Designing a minibinder for a bacterial four helix bundle protein

This site offers a binder an awkward mixture of chemistry: a small nonpolar patch where a helix runs into a loop, exposed backbone groups, and charged side chains that include two arginines and a glutamate. A binder has to cover the nonpolar surface while compensating the polar groups for any water it displaces. The target is a bacterial four helix bundle protein, and the binder is a 76-residue minibinder.

Target sequence: MPSDLKQRTKAFALRIIRLYSALPNTTVAQVLGKQILRSGTSVGAHYREAHRARSTAEFVSKLNGGLQELEETNYWLELLAESETIEPSRLNPLSQEAGELTAIFVTLVKNAKNNEPA

Starting binder sequence: QEIDYSKYSAEELKAAFKEAVEEGKKKGKLDKKVYWDVITAFMDHVGAAEEADDDDLARRLRRDLRTMKRLASRVN

Co-folded model of the target and the binder:
């Protein structure tokens, strides 16, 4: 069981929370910050639902929800960087982790589909 | 030249932040790297106070953090 991934997605969510907490009180930072706060913390929630899935179809559905949240989170990170709300190099480690989690979720979906009965 | 704000006390961070805000007002732009580095270092002090269950200190530092962020929002 991938208990490491439960902890890893939680750590990612906590880093998103830390990012939000550091953002300035400007309108752009708060609007974008609240968006990333929701999407970035939802990744782990989807993984935990997938972990409890009772069918391959449910497992894949919940992981795809997590992938959608990761794609959205990457978009908000891009907007934070390109709006100059925060210096872009401060976001690079978080962007890299989002990409790694994406690759892991894609692999989990592929493995689940390979194990389905024909 | 990079300054290691992680070694600053909470009071030193407040002073450094006020200096950065005043410089930002003169230049019309706050240095975003300095903002991030000082704010995140200060948040570590807040976290340490919370871990120590020092409620009075944690409450004071959270208030200081809000004030610092408010002051920074007045600079471009």
């Amino acid at each position: 069981m991938p208990s490491d991934l439960k902890q890893r997605t939680k750590a990612f969510a906590l880093r998103i929370i830390r990012l939000y907490s550091a953002l300035p009180n400007t309108t752009v930072a708060q609007v974008l910050g609240k968006q990333i706060l929701r999407s970035g913390t939802s990744v782990g929630a989807h993984y935990r639902e997938a972990h409890r899935a009772r069918s391959t179809a449910e497992f894949v559905s919940k992981l795809n929800g997590g992938l959608q949240e990761l794609e959205e989170t990457n978009y908000w990170l891009e907007l934070l960087a390109e709006s100059e709300t925060i210096e872009p190099s401060r976001l690079n480690p978080l962007s890299q982790e989002a990409g790694e989690l994406t690759a892991i979720f894609v692999t989990l979906v592929k493995n689940a589909k390979n194990n389905e009965p024909a | 030249q990079e300054i290691d704000y992680s070694k600053y006390s909470a009071e030193e961070l407040k002073a450094a932040f006020k200096e950065a805000v005043e410089e930002g007002k003169k230049k019309g732009k706050l240095d975003k790297k300095v903002y991030w580095d000082v704010i995140t270092a200060f948040m570590d002090h807040v976290g340490a106070a919370e871990e120590a269950d020092d409620d009075d200190l944690a409450r004071r530092l959270r208030r200081d953090l809000r004030t610092m962020k408010r002051l920074a929002s007045r600079v471009n």

All structures and outcomes here are predictions from a model rather than measurements, and real binding may differ.

At the start, the binder's second helix lays Tyr35, Trp36, Ile39 and Met43 around target Ala22, while its Asp37 and Asp44 pair with target Arg90 and Arg18, respectively. Lys69, on the binder's third helix, reaches the target backbone. Each design below adds one mutation to the working design, the best so far, and is compared with it.

Will the target be bound less tightly after K32L? Yes, far less tightly, the model predicts. Lys32, on the binder's second helix, only grazes target Glu84, yet with leucine the binder cannot be placed reliably. A sizeable hydrophobic group may suit this polar edge poorly, though so slight a contact does not explain so large a loss.

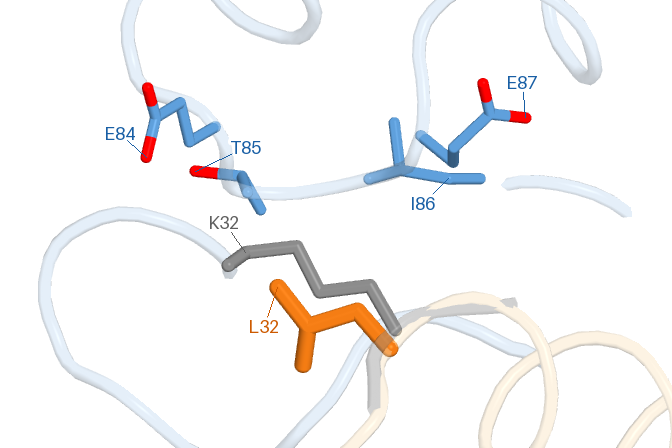
K32L laid onto the earlier design's pose, with the old side chain in gray, the new one in orange, and target Glu84 through Glu87 in blue. Each close-up shows one of several predicted models, with close polar atoms joined by dashes; the text counts only contacts that most of the models share.

Does M43K sacrifice binding strength? Yes, much of the predicted strength is lost. Binder Met43 rests against target Arg18, Ser21 and Ala22, whereas the lysine design yields no dependable complex. Lysine probably suffers for bringing a positive charge into a packed position beside an arginine.

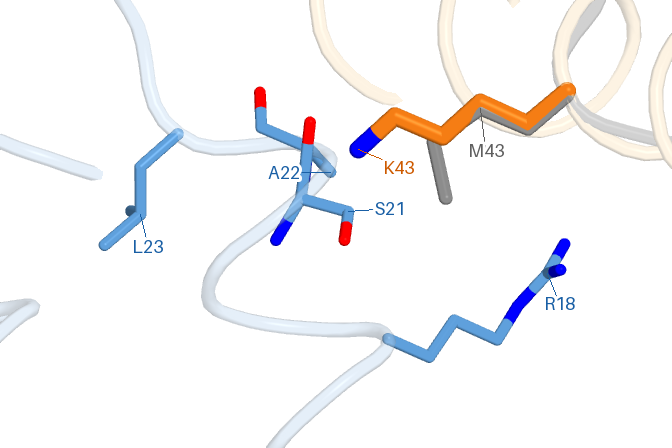
M43K laid onto the earlier design's pose, near target Arg18, Ser21 and Ala22.

Is I39Y likely to be harmful to binding? Yes, it is predicted to be very harmful. Ile39, on the binder's second helix, sits against the methyl group of target Ala22. With tyrosine the model finds no convincing arrangement, which suggests that there is too little room for an aromatic ring.

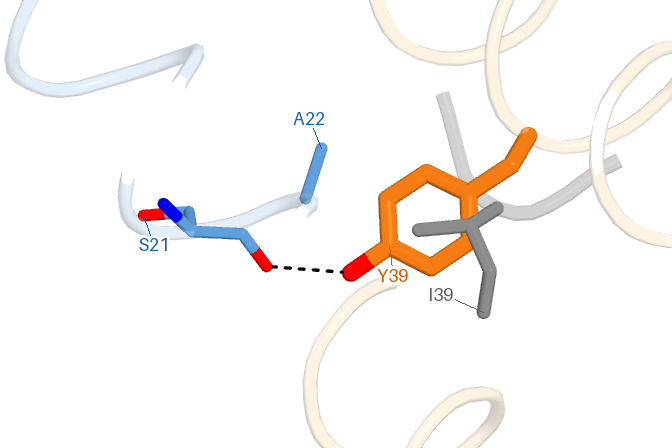
I39Y beside target Ser21 and Ala22.

Will the target be bound less tightly after G47E? No, tighter binding is predicted, and this becomes the working design. Gly47, further along the binder's second helix, has no lasting contact with the target, but glutamate forms a salt bridge with target Arg18. That arginine apparently has room for another acidic partner alongside binder Asp44. Elsewhere, target Arg90 gains a salt bridge from binder Glu2 and packing from binder Lys33.

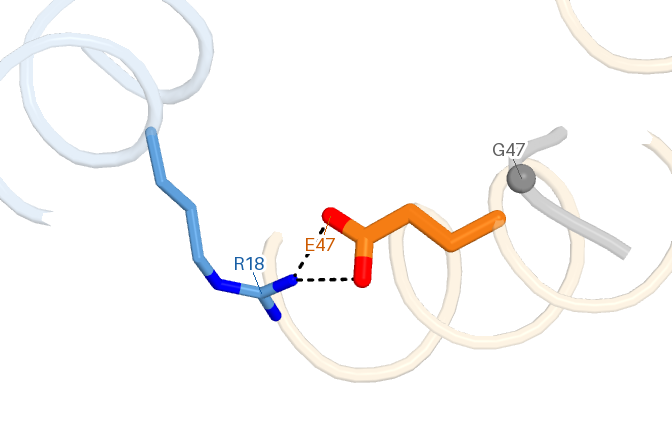
G47E beside target Arg18.

Does D37S sacrifice binding strength? Yes, predicted strength falls. The salt bridge from binder Asp37 to target Arg90 becomes a hydrogen bond from serine, and binder Glu2 and Lys33 lose their contacts with that arginine. A neutral hydroxyl seems to be only a partial substitute for a negative charge.

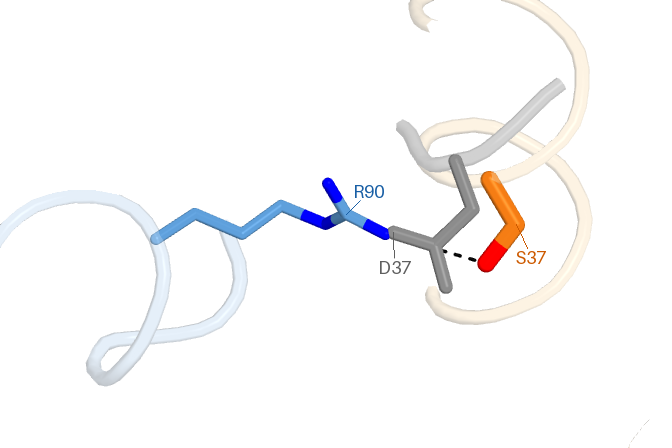
D37S beside target Arg90.

Is W36Q likely to be harmful to binding? Yes, a large loss is expected. Binder Trp36 spans target Leu19, Ala22, Ile86 and Arg90, linking two separate stretches of the target chain. With glutamine, no reliable complex emerges. The smaller, polar side chain presumably cannot replace the broad hydrophobic face of the indole ring.

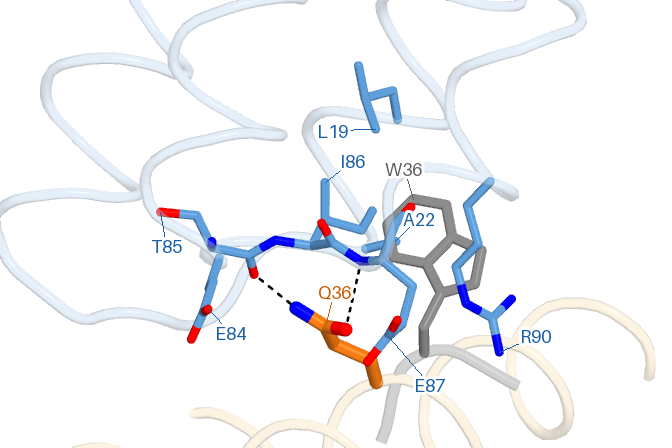
W36Q among target residues including Leu19, Ala22, Ile86 and Arg90.

Will the target be bound less tightly after D37W? Yes, much less tightly in the model. Tryptophan lies against target Arg90, but the salt bridge of binder Asp37 is gone, as are the contacts of binder Glu2 and Lys33 with that arginine. Aromatic rings often pair well with arginine, yet here the added bulk appears to be a poor exchange for charge.

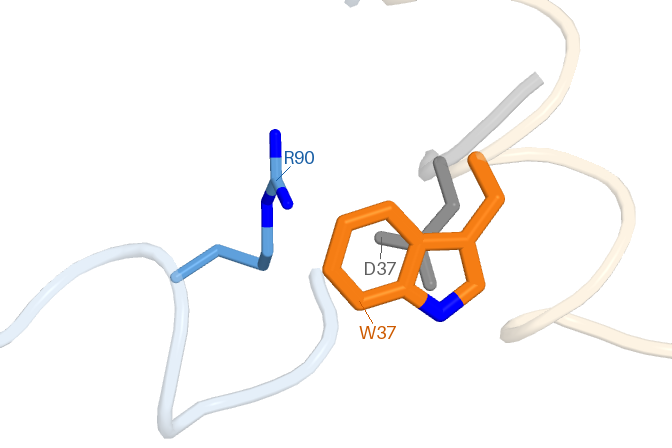
D37W beside target Arg90.

Does K32I sacrifice binding strength? Yes, the computed loss is large. Isoleucine packs against target Glu84, which binder Lys32 only brushes, and binder Ser73 gains contact with target Asn25. Meanwhile, binder Glu2 and Lys33 disengage from target Arg90. Extra contact need not be favorable: a hydrophobic group may shield the glutamate from water without offering it a polar partner.

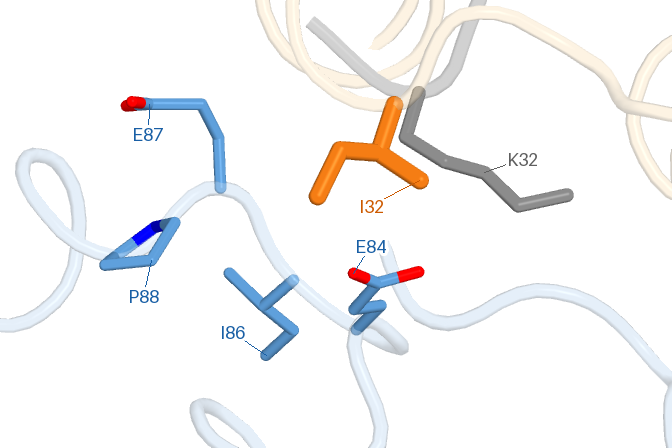
K32I near target Glu84, Ile86, Glu87 and Pro88.

Is K69E likely to be harmful to binding? Yes, the prediction is far worse. Binder Lys69 donates hydrogen bonds to the backbone of target Ser21 and Leu23, where the helix ends, and lies against target Asn25. The glutamate design has no trustworthy placement. A carboxylate cannot donate those bonds and is probably repelled by the backbone carbonyl oxygens.

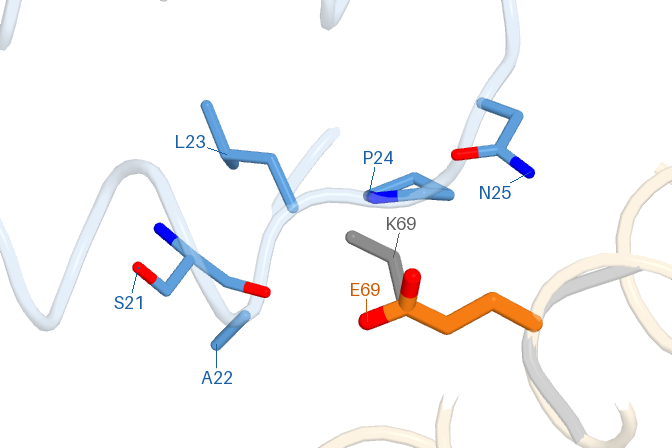
K69E laid onto the earlier design's pose, near target Ser21 through Asn25.

Will the target be bound less tightly after M43L? No, more tightly according to the model, so M43L joins G47E in the working design. Leucine touches the same target residues as methionine: Arg18, Ser21 and Ala22. Being less flexible, it may fill that space while giving up less freedom on binding. Other contacts also shift, with binder Lys32 gaining a hydrogen bond to the backbone of target Glu84, and target Arg90 losing its salt bridge to binder Glu2 and its packing with binder Lys33.

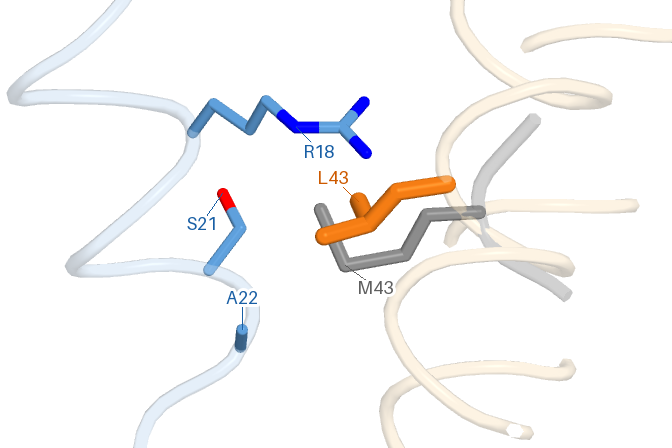
M43L beside target Arg18, Ser21 and Ala22.

Does K69V sacrifice binding strength? Yes, predicted strength drops sharply. Valine has neither the reach nor the amino group that lets binder Lys69 bond to the backbone of target Ser21 and Leu23, and the model cannot settle on a complex. Since a neutral replacement fares badly too, losing lysine's interactions seems costly even without charge reversal.

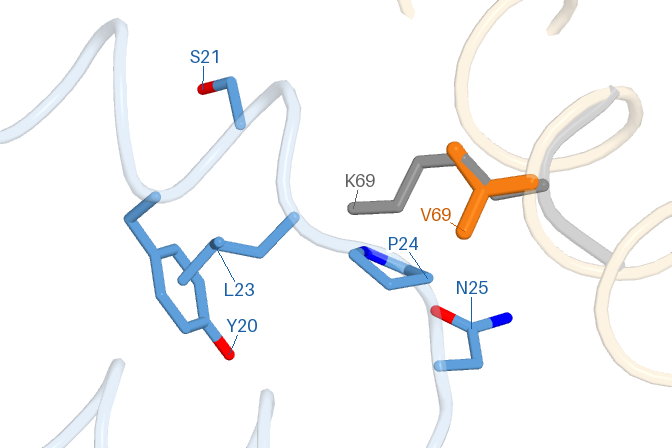
K69V laid onto the earlier design's pose, near target residues including Ser21, Leu23 and Asn25.

Is W36L likely to be harmful to binding? Yes, severe harm is predicted. In the working design, Trp36 covers target Ala22, Leu23, Ile86 and Arg90, and with leucine the binder's position becomes uncertain. Hydrophobic character alone appears insufficient, which points to the size and flat shape of tryptophan.

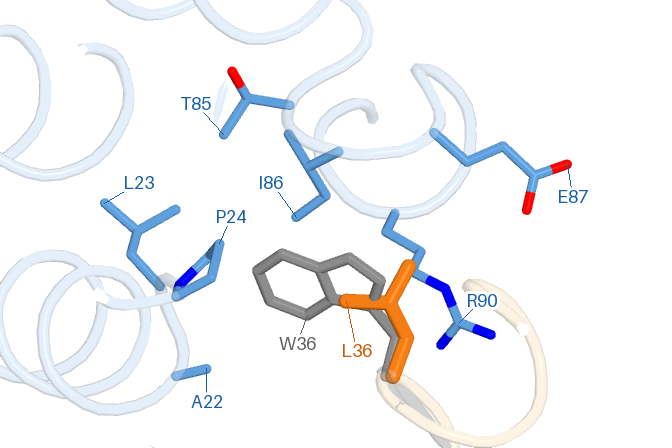
W36L laid onto the earlier design's pose, among target residues including Ala22, Leu23, Ile86 and Arg90.

Will the target be bound less tightly after E47D? Yes, weaker binding is expected. Both acids at binder position 47 form a salt bridge with target Arg18, so the contacts alone do not explain the difference. Aspartate is one methylene shorter and may meet the arginine with poorer geometry.

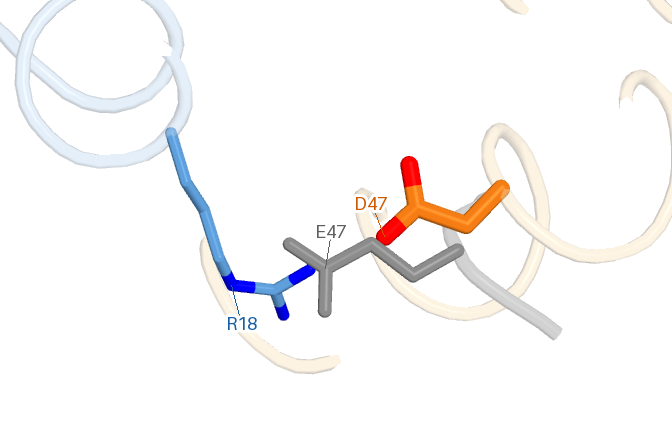
E47D beside target Arg18.

Does D37Y sacrifice binding strength? Yes, a great deal of it in the model. Tyrosine leans on target Arg90 in place of the salt bridge from binder Asp37. Both aromatic replacements bring larger losses than serine does, suggesting that bulk adds a penalty to that of removing the charge.

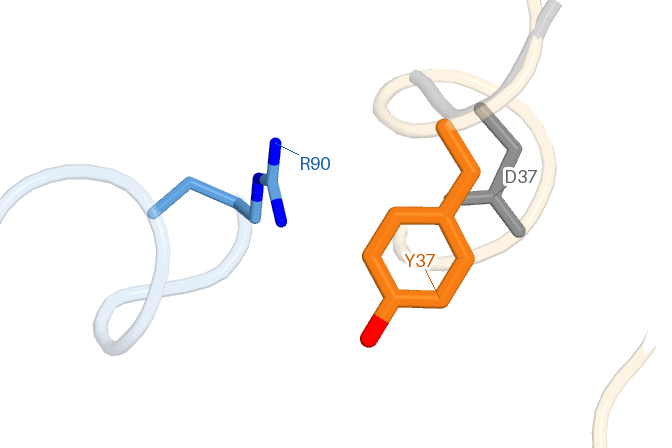
D37Y beside target Arg90.

Is I39V likely to be harmful to binding? Yes, it is predicted to weaken binding. Valine keeps the contact that binder Ile39 makes with target Ala22, and binder Lys32 gains packing against target Glu84. With one carbon fewer, valine probably fills the space less completely. Taken with the tyrosine result, this suggests a narrow preference for size.

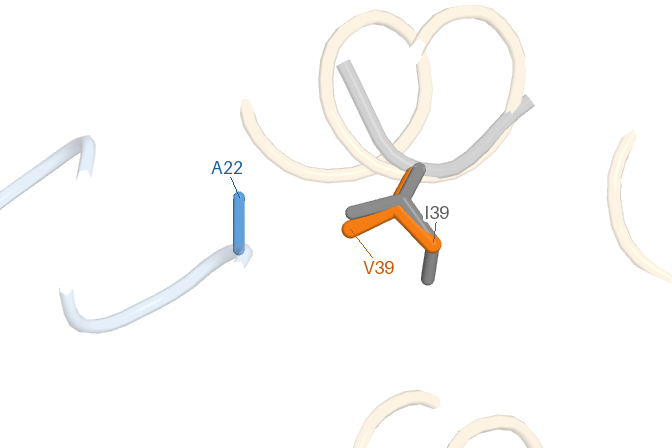
I39V beside target Ala22.

Will the target be bound less tightly after K33D? No, the prediction is for tighter binding, and K33D is carried into the working design. Lys33, on the binder's second helix, holds a positive charge close to target Arg90, whereas aspartate forms a salt bridge with it. Turning repulsion into attraction is the likely benefit. Binder Trp36 also gains a hydrogen bond to the backbone of target Thr85.

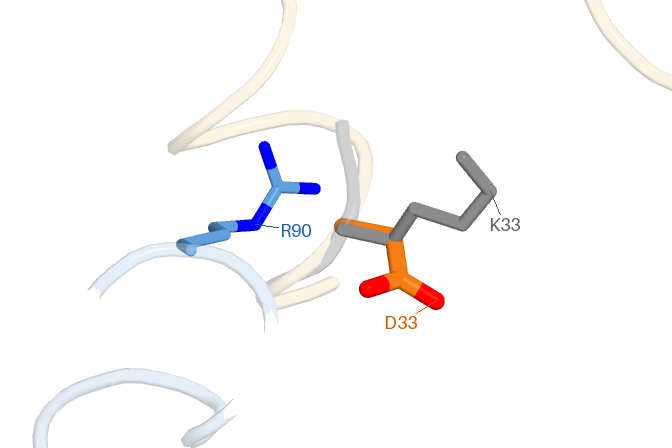
K33D beside target Arg90.

Does K32T sacrifice binding strength? No, predicted strength is roughly preserved, and the working design keeps its lysine. Binder Lys32 hydrogen-bonds to the backbone of target Glu84, while threonine makes no persistent contact, so that bond looks dispensable. The losses with leucine and isoleucine may therefore reflect their hydrophobic bulk, although they arise in earlier working designs.

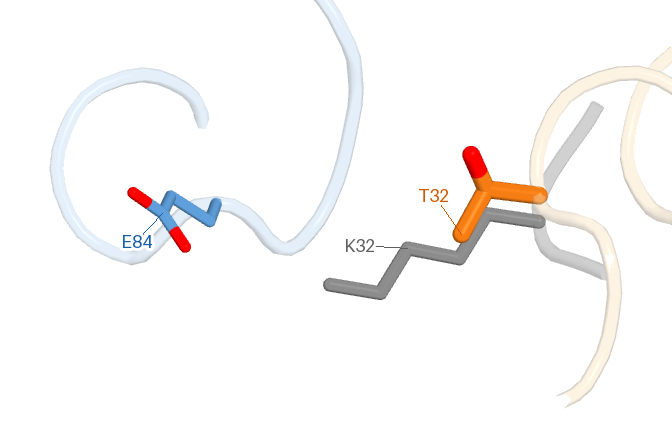
K32T near target Glu84.

Is D44E likely to be harmful to binding? Yes, the model expects a loss. Binder Asp44 forms a salt bridge with target Arg18, but glutamate holds no steady contact despite its identical charge. The arginine also loses its backbone hydrogen bond with binder Thr40 and its packing with binder Leu43 and Glu47. The extra length seems to unsettle the whole cluster.

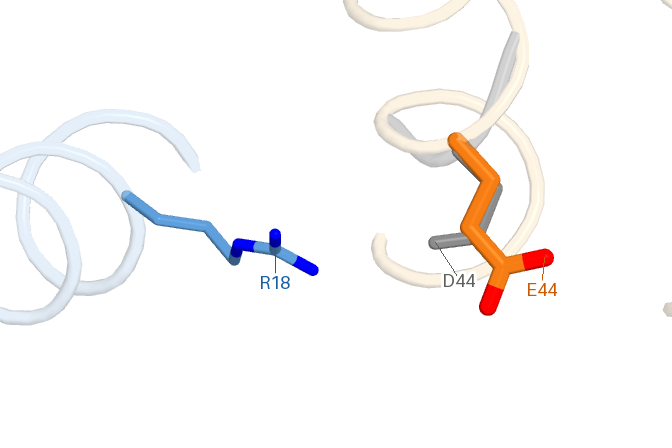
D44E near target Arg18.

Will the target be bound less tightly after L65A? Yes, far weaker binding is predicted. Leu65, on the binder's third helix, only skims target Ser21, and alanine has no stable contact. That small change does not account for the result. Leucine may instead support the packing of the binder's own helices.

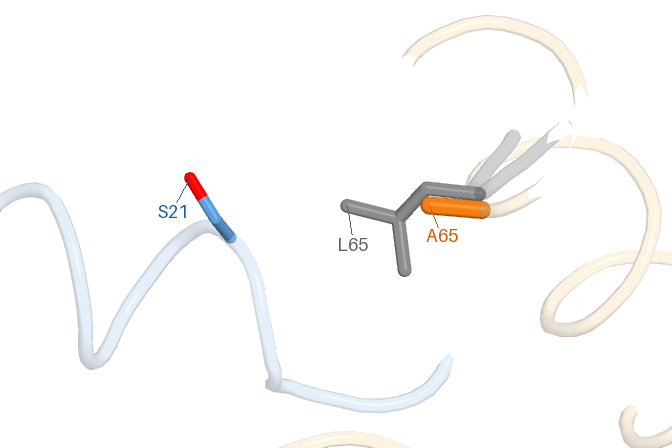
L65A near target Ser21.

The best design overall carries G47E, M43L and K33D. It is predicted to bind far better than the starting design, and its interface is modelled with confidence.

Final binder sequence: QEIDYSKYSAEELKAAFKEAVEEGKKKGKLDKDVYWDVITAFLDHVEAAEEADDDDLARRLRRDLRTMKRLASRVN

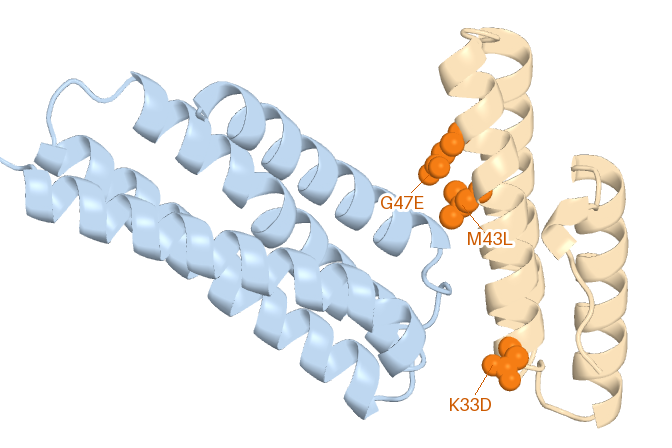
The whole final complex, with the target in pale blue, the binder in pale orange, and the side chains changed by K33D, M43L and G47E as orange spheres.

The predictions favor a binder with a closely fitted nonpolar center over target Ala22. Binder position 36 calls for the broad ring of tryptophan, which also reaches target Leu23, Pro24, Ile86 and Arg90. Among the residues compared, isoleucine does best at binder position 39 and leucine at 43. Beside this center, binder Tyr35 and Lys69 hydrogen-bond to the target backbone, and position 69 appears to need a long, positively charged donor.

On either side, the predictions favor acids facing the target's arginines: binder Asp33 and Asp37 for Arg90, and binder Asp44 and Glu47 for Arg18. Length matters along with charge, with the shorter acid preferred at 44 and the longer at 47.

On the binder, the predictions argue against positive charge at 33 or 43, aromatic bulk at 37 or 39, smaller side chains at 36 or 39, and sizeable hydrophobic groups at 32, where lysine or threonine serves. They also favor keeping binder Leu65, even though it makes very little contact with the target.